The target is a ribbon-helix-helix antitoxin protein from the Terrabacteria group: MTDYKETKEMTIESFQDFTEEGFTTSQALAAALEDCAVFMKKSETNFAGATIALSLIGLDNGLFPDYLEYLLKKVEKLSLSDDIKKDMDKVNTMLTAGDFSVEEDPKYLERVKLIFDE

The starting design is a minibinder of 76 residues: MPLSEREEERRAKALAEEAFRYLRRLIRENGGKEIAAEEKLKEFYRKNAGRFGIEPSEDSEAYRVVAIRVMLRLRA

Structure prediction before any mutation:
């Protein structure tokens, strides 16, 4: 069984793998999401951990894709442990600060919705 | 005892690396990465997954992880 901390670590490692292969931050976020989607569907903990990890990576780089906004809204609706709530508060603080660019890709957002709305 | 998700990911990543190297070589030798690349990936997966302790079924979640990693990297 994978806990929240391990899920975050696996997601960060996926992102790092893609950046080491020459993907830009924007490309690596999307690639890591698709790489992690299999385990994200297995539990709410996995879903929250991966979504939060990618959101923090993006925000730390001044970037916030529209599909992560969509996924974070799903995380906010979950009944979350204290550790996950603390990280959500950190994400919301960074979003309120506004020091990032929003990335919009409606076609890719629709793909992300199809992956996760099943 | 079932493997942890972390160990499953580690094994799939290792297999994907070998599969990527194989397919990259084939593409260079044959000038394309079309639908045939997916068939070559399936063949490689079936023949080699056992060496990594991975179920050789192409219907498995492990295959999906391997395929995603390989095909994303081939497109890059």
């Amino acid at each position: 069984m994978t806990d929240y901390k391990e899920t975050k670590e696996m997601t960060i490692e996926s992102f790092q793998d893609f950046t080491e292969e020459g993907f830009t931050t924007s490309q690596a976020l999307a690639a890591a999401l698709e790489d992690c989607a299999v385990f994200m569907k297995k539990s709410e903990t996995n879903f929250a951990g991966a979504t939060i990890a990618l959101s923090l990576i993006g925000l730390d780089n001044g970037l916030f894709p529209d599909y992560l906004e969509y996924l974070l809204k799903k995380v906010e609706k979950l009944s979350l442990s204290d550790d996950i709530k603390k990280d959500m508060d950190k994400v919301n603080t960074m979003l309120t600060a506004g020091d990032f660019s929003v990335e919009e890709d409606p076609k890719y957002l629709e793909r992300v919705k199809l992956i996760f709305d099943e | 005892m079932p493997l942890s998700e972390r160990e499953e990911e580690r094994r799939a990543k290792a297999l994907a690396e070998e599969a990527f190297r194989y397919l990259r070589r084939l593409i260079r030798e044959n000038g394309g990465k079309e639908i045939a690349a997916e068939e070559k990936l399936k063949e490689f997966y079936r023949k080699n997954a056992g060496r990594f302790g991975i179920e050789p079924s192409e219907d498995s979640e492990a295959y999906r992880v391997v395929a995603i990693r390989v095909m994303l990297r081939l497109r890059a």

The site on the target is mostly helical. It mixes acidic residues, including Glu13, Asp17, Glu21 and Asp35, with the nonpolar Met10, Phe18, Phe23, Val38 and Phe39 and the basic Lys42. The binder faces it with its first and third helices. All structures and binding effects here are inferred by computation, and none has been measured. Each step makes one swap in the working design, the best variant up to that point.

We begin on the binder's first helix with arginine in place of Glu9. The glutamate rests against the target's Met10, near the similarly charged Asp35. This swap is likely a large improvement, and it enters the working design. Arginine lies against the target's Met10, Asp35 and Phe39, forming a salt bridge with Asp35 and a hydrogen bond to its backbone. Turning repulsion into attraction probably supplies much of the gain.

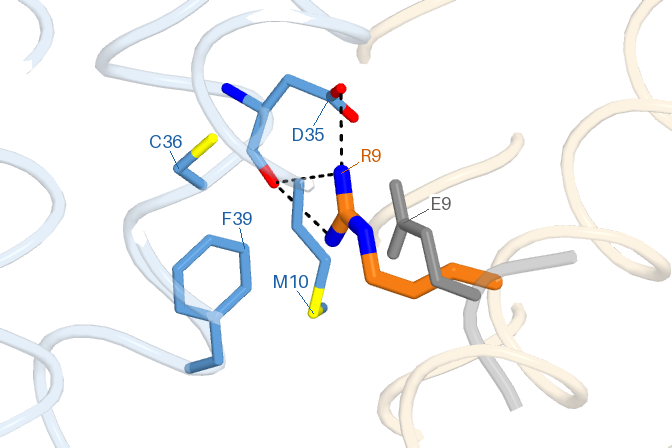
Arginine in place of Glu9 beside the target's Met10, Asp35 and Phe39, with the old side chain gray, the new one orange and target residues blue. Here and below, any dashes link polar atoms that lie close in one sampled model; only those that persist from model to model count as bonds in the text.

Next comes asparagine in place of Arg9, which spans the target's Met10, Asp35 and Phe39. Once this swap is made, the binder is predicted to grip more loosely than the working design does. Asparagine keeps only the Met10 contact, apparently lacking the length and charge to engage Asp35.

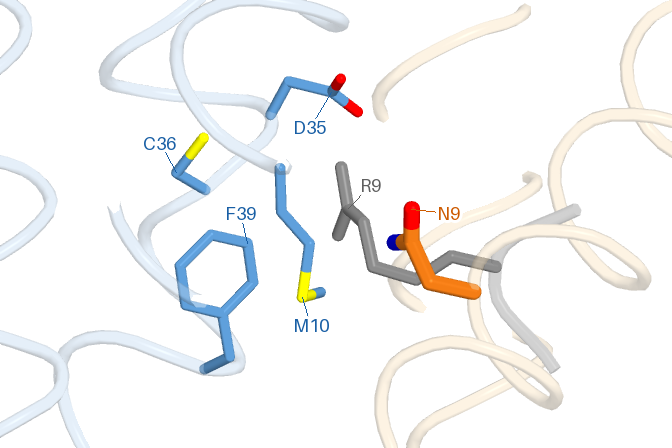
Asparagine in place of Arg9, with the target's Met10, Asp35 and Phe39.

Consider threonine in place of the same Arg9, the partner of the target's Asp35. The predicted call is sharply reduced binding. No reliable bound arrangement emerges, so there are no new contacts to read, though a short, branched, neutral side chain could hardly reproduce arginine's salt bridge.

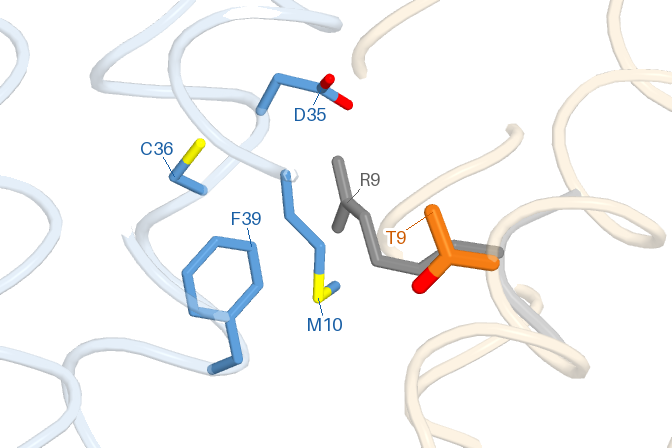
Threonine in place of Arg9, near the target's Met10, Asp35 and Phe39.

Proline in place of Glu5 changes a first-helix residue that hydrogen-bonds to the target's Thr2, touches Met10 and forms a salt bridge with Lys42. The swap is likely a setback. Proline only grazes Lys42. The lost polar contacts may be responsible, and proline, having no backbone amide hydrogen, may also disturb the helix.

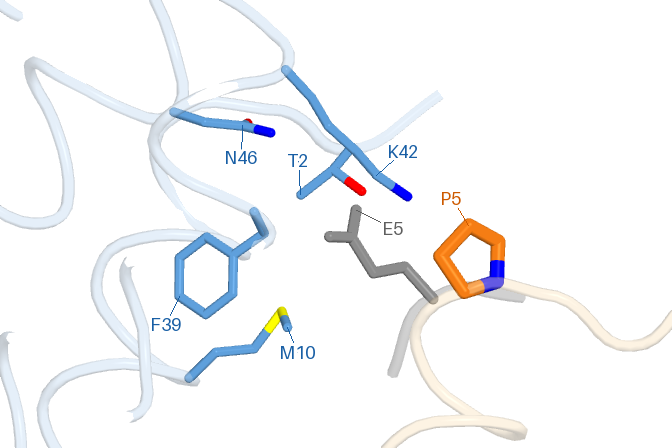
Proline in place of Glu5, among the target's Thr2, Met10, Phe39, Lys42 and Asn46.

Further along that helix, arginine goes in place of Lys13, which forms a salt bridge with the target's Asp17. With this swap, the binder is expected to hold on far more loosely. The variant cannot be placed on the target with confidence, leaving the loss unexplained by contacts. Preserving charge is evidently no guarantee of a harmless swap.

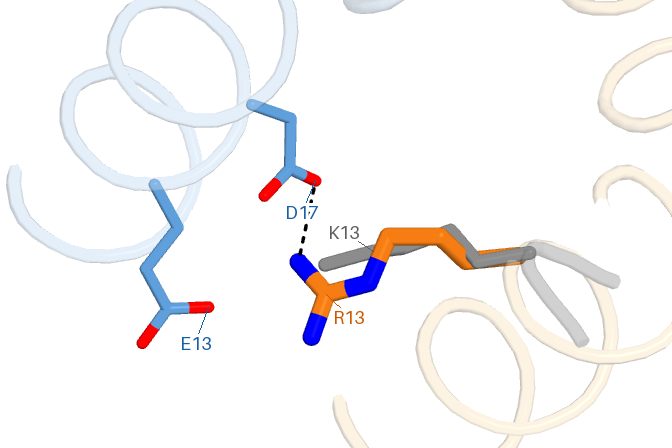
Arginine in place of Lys13, with the target's Glu13 and Asp17.

Now take lysine in place of Arg9, whose side chain engages both the carboxylate and the backbone of the target's Asp35. The prediction is reduced binding. Lysine retains the salt bridge and the contacts with the target's Met10 and Phe39, but loses the backbone hydrogen bond. Arginine's broad guanidinium group thus seems to offer something beyond charge.

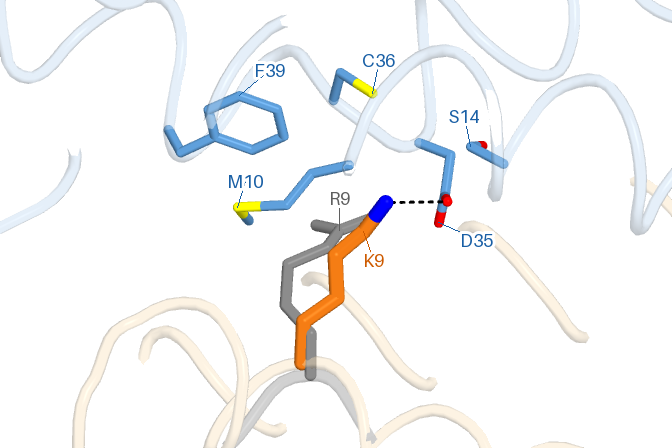
Lysine in place of Arg9, beside the target's Met10, Ser14, Asp35 and Phe39.

On the binder's third helix, we put histidine in place of Glu61, which touches the target's Val38 and pairs with Lys42. This is likely a large setback. The modelling yields no trustworthy complex, but a mostly neutral ring would plausibly be a poor substitute for an acid facing lysine.

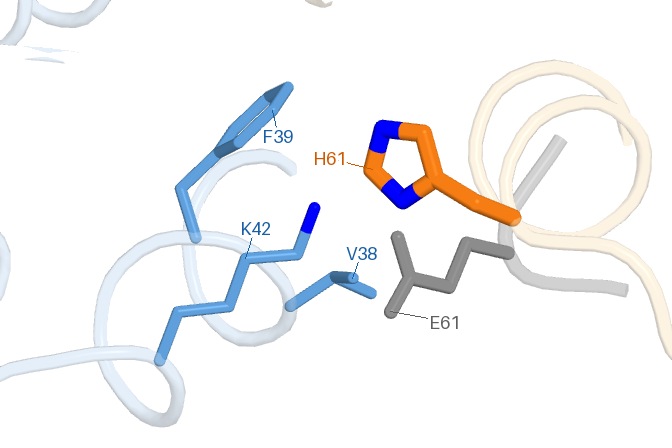
Histidine in place of Glu61, with the target's Val38, Phe39 and Lys42.

Aspartate in place of Glu61 shortens the acid that meets the target's Val38 and Lys42. Once it is in, the binder is predicted to grip much more tightly, and Asp61 joins Arg9 in the working design. Aspartate keeps the same contacts, while the binder's Val65 takes over from Arg64 against the target's Val38. The shorter side chain may seat the helix better, although the contacts do not explain so large a gain.

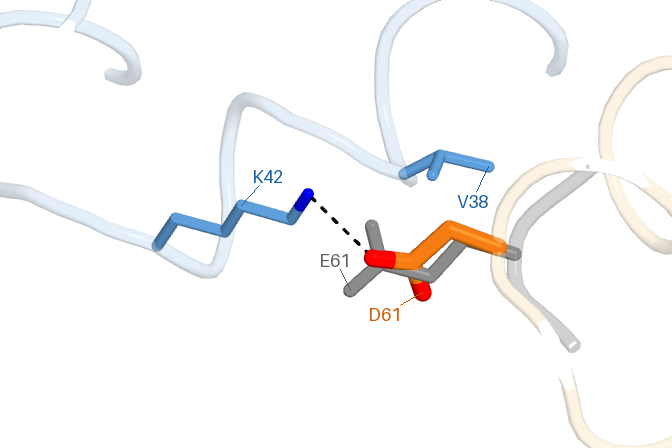
Aspartate in place of Glu61, next to the target's Val38 and Lys42.

Look next at glutamate in place of Arg64, a third-helix residue that now only brushes the target's Val38. The predicted call is essentially no change in binding, so Arg64 stays. Glutamate settles against Val38 without gaining a salt bridge. Tolerance of a full reversal suggests that charge matters little here.

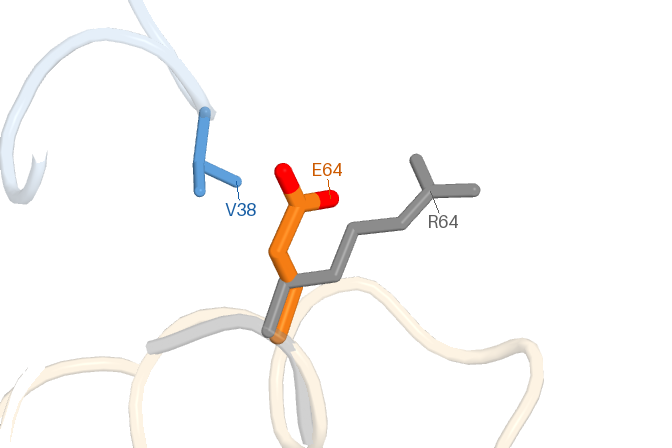
Glutamate in place of Arg64, beside the target's Val38.

Alanine in place of Arg9 leaves a methyl group where arginine bonds to the target's Asp35 and lies along Met10 and Phe39. The swap is likely a major setback. Alanine scarcely reaches Met10, and the binder's Glu5 also loses its salt bridge to the target's Lys42. The loss of both charge pairing and packing is the probable cause.

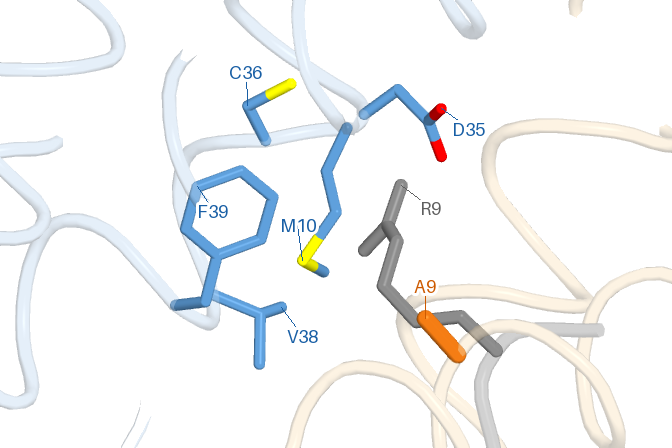
Alanine in place of Arg9, with the target's Met10, Asp35, Val38 and Phe39.

The next step puts phenylalanine in place of Asp61, which contacts the target's Val38 and pairs with Lys42. After this swap, the computed grip is far looser than the working design's. The ring still meets Val38, but the salt bridge is gone, and the binder's Arg9 loses its hydrogen bond to the target's backbone. Nonpolar bulk appears unable to replace the negative charge.

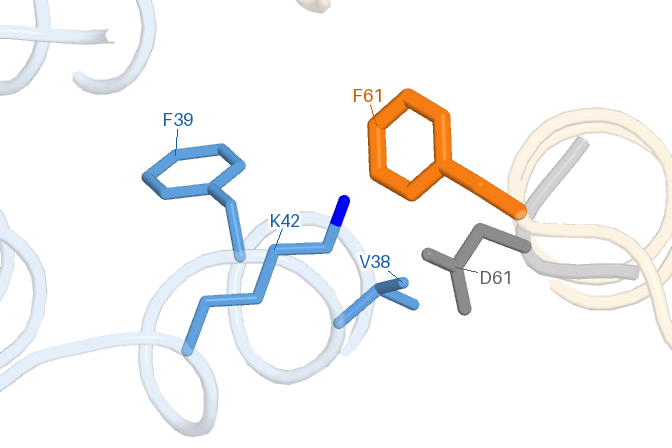
Phenylalanine in place of Asp61, near the target's Val38, Phe39 and Lys42.

At the binder's C-terminus, consider glutamine in place of Ala76, which rests on Phe23 in a target loop. The prediction is enhanced binding, and Gln76 is carried into the working design. Glutamine keeps the Phe23 contact and adds a hydrogen bond to the backbone of the target's Gly22. That bond, which a methyl side chain cannot make, probably accounts for the gain.

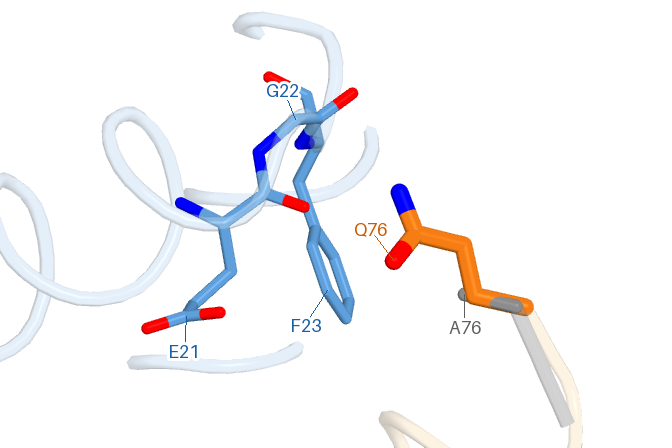
Glutamine in place of Ala76, with the target's Glu21, Gly22 and Phe23.

Back on the first helix, lysine goes in place of Arg6. The arginine lies against the target's Glu6 and Met10 and forms salt bridges with the target's Glu9 and Glu13. This swap is likely a setback. Lysine merely skims the target's Glu6, and although the binder's Lys13 picks up the target's Glu13, position 6 loses its bridges. Arginine's longer reach and forked tip seem better suited to spanning these acids.

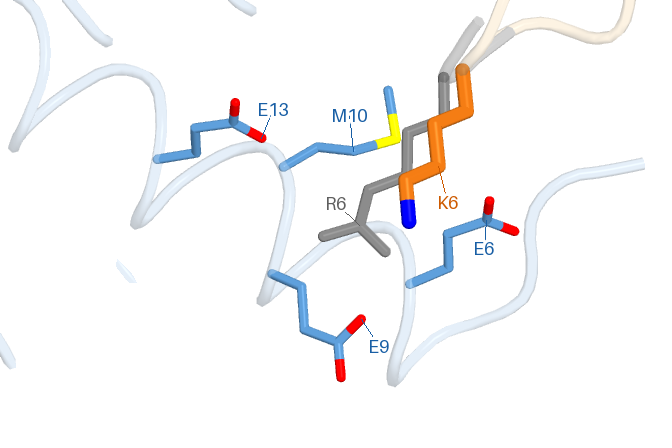
Lysine in place of Arg6, among the target's Glu6, Glu9, Met10 and Glu13.

Methionine in place of Asp61 sets a flexible, neutral chain where the acid meets the target's Val38 and Lys42. Once the swap is made, the binder is expected to grip much more loosely. Methionine touches both residues but cannot form the salt bridge. Together with histidine and phenylalanine, it suggests that this position needs a negative charge.

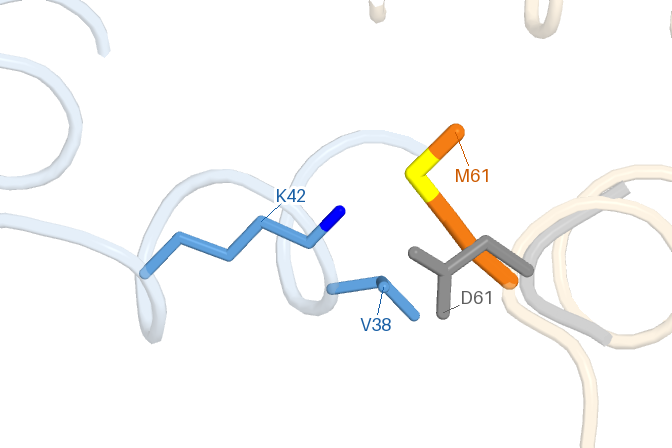
Methionine in place of Asp61, beside the target's Val38 and Lys42.

Turn to tryptophan in place of Arg73, a third-helix residue that pairs with the target's Glu21 and leans on Phe23. The predicted call is greatly reduced binding. Tryptophan contacts the target's Phe18, Glu21 and Phe23, but the salt bridge disappears, and the binder's Ile68 and Arg69 lose some packing. The added aromatic contact apparently cannot repay those losses.

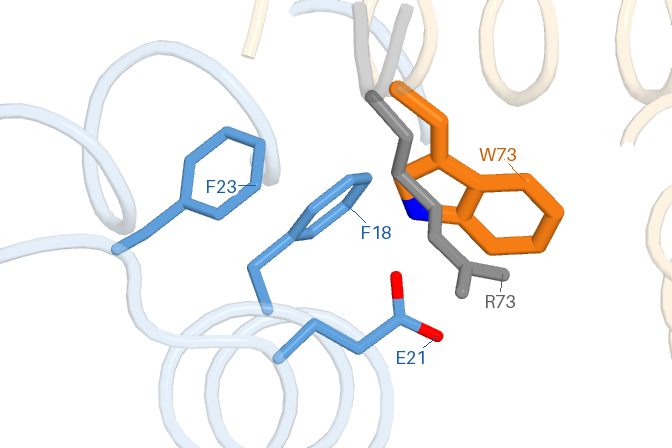
Tryptophan in place of Arg73, with the target's Phe18, Glu21 and Phe23.

Glutamate in place of Arg6 reverses the charge of the residue bridging the target's Glu9 and Glu13. It is likely a severe setback. The bridges vanish, the new acid sits near the target's own Glu6, and the binder's Glu5 and Arg9 lose contact with the target's Met10. Repulsion may explain why glutamate fares worse than lysine here.

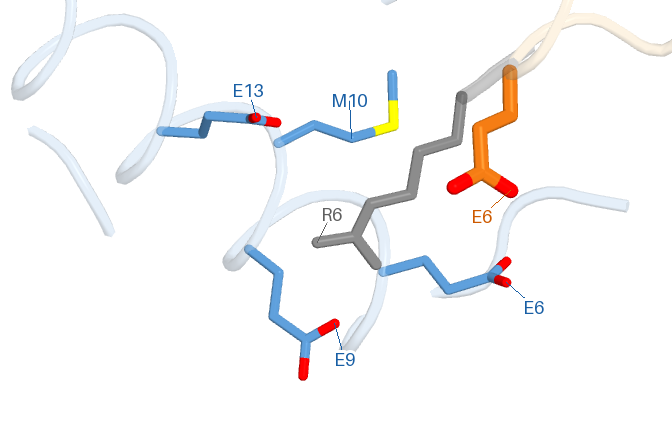
Glutamate in place of Arg6, near the target's Glu6, Glu9, Met10 and Glu13.

On the third helix, tyrosine goes in place of Arg69, which forms salt bridges with the target's Asp17 and Asp35. With tyrosine there, the predicted hold is far weaker than the working design's. Its placement on the target is too uncertain to assign contacts, but a neutral ring would presumably leave both acids without this positive partner.

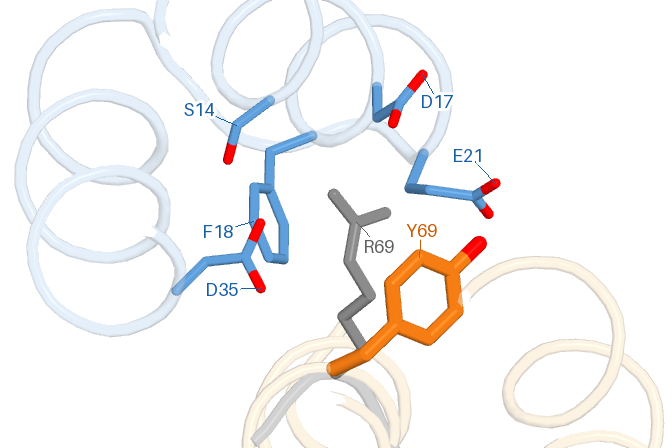
Tyrosine in place of Arg69, overlaid on the earlier design's pose, with the target's Asp17, Phe18, Glu21 and Asp35.

Take glutamate in place of Lys13, the first-helix partner of the target's Asp17. The computed verdict is much weaker binding. An acid now faces an acid, and the binder's Glu5 and Arg9 again lose packing against the target's Met10. Repulsion is a plausible cause, though the arginine result suggests that shape matters here as well as charge.

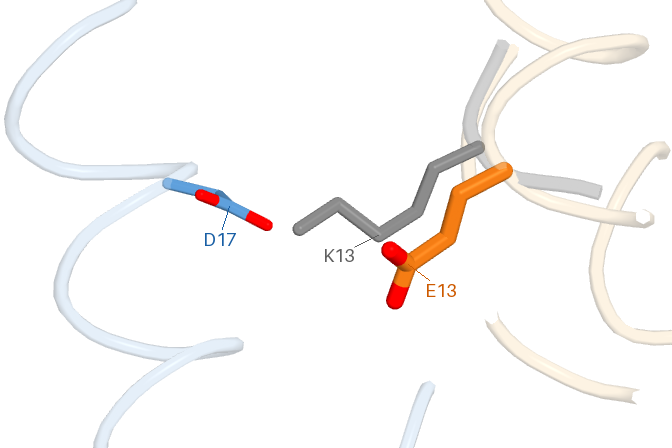
Glutamate in place of Lys13, beside the target's Asp17.

Arginine in place of Ile68 changes a third-helix residue that lies against the target's Glu34 and Asp35. The swap is likely a large setback. Arginine gains a salt bridge to Glu34, but gives up isoleucine's packing and approaches the target's positively charged Arg111. The new charge pair seems to be outweighed by these costs.

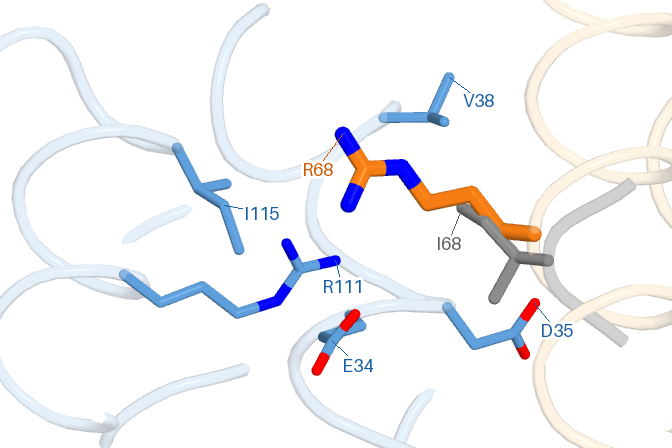
Arginine in place of Ile68, among the target's Glu34, Asp35, Val38, Arg111 and Ile115.

The best design overall carries arginine in place of Glu9, aspartate in place of Glu61 and glutamine in place of Ala76. Its interface is modelled with confidence, and it is predicted to bind far better than the start.

Its sequence is: MPLSEREERRRAKALAEEAFRYLRRLIRENGGKEIAAEEKLKEFYRKNAGRFGIEPSEDSDAYRVVAIRVMLRLRQ

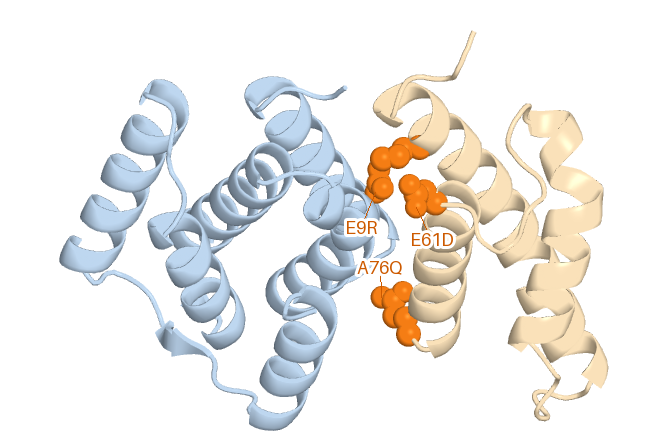
The final complex, with the target pale blue, the binder pale orange and the changed side chains Arg9, Asp61 and Gln76 as orange spheres.

The predictions favor a binder that meets this target's acids with particular positive side chains. On the first helix, that means Arg6 for the target's Glu9 and Glu13, Arg9 for its Asp35, Met10 and Phe39, and Lys13 for its Asp17. On the third helix, it means Arg69 for the target's Asp17 and Asp35, and Arg73 for its Glu21. Around the target's Lys42 the preference reverses, favoring the binder's Glu5 and an acid at position 61, with aspartate well ahead of glutamate.

The binder's Ile68 supplies nonpolar packing, and its Gln76 adds an amide that reaches the target's loop backbone. Its Val65 and Leu72 also make nonpolar contacts, though no step tests them, while position 64 accepts either charge. The predictions argue against placing like charges together at binder positions 6, 9 and 13, trading salt bridges for bulk, and putting proline at position 5 or arginine at position 68. They also discourage treating lysine and arginine as interchangeable, since each such exchange tried here weakens the predicted binding.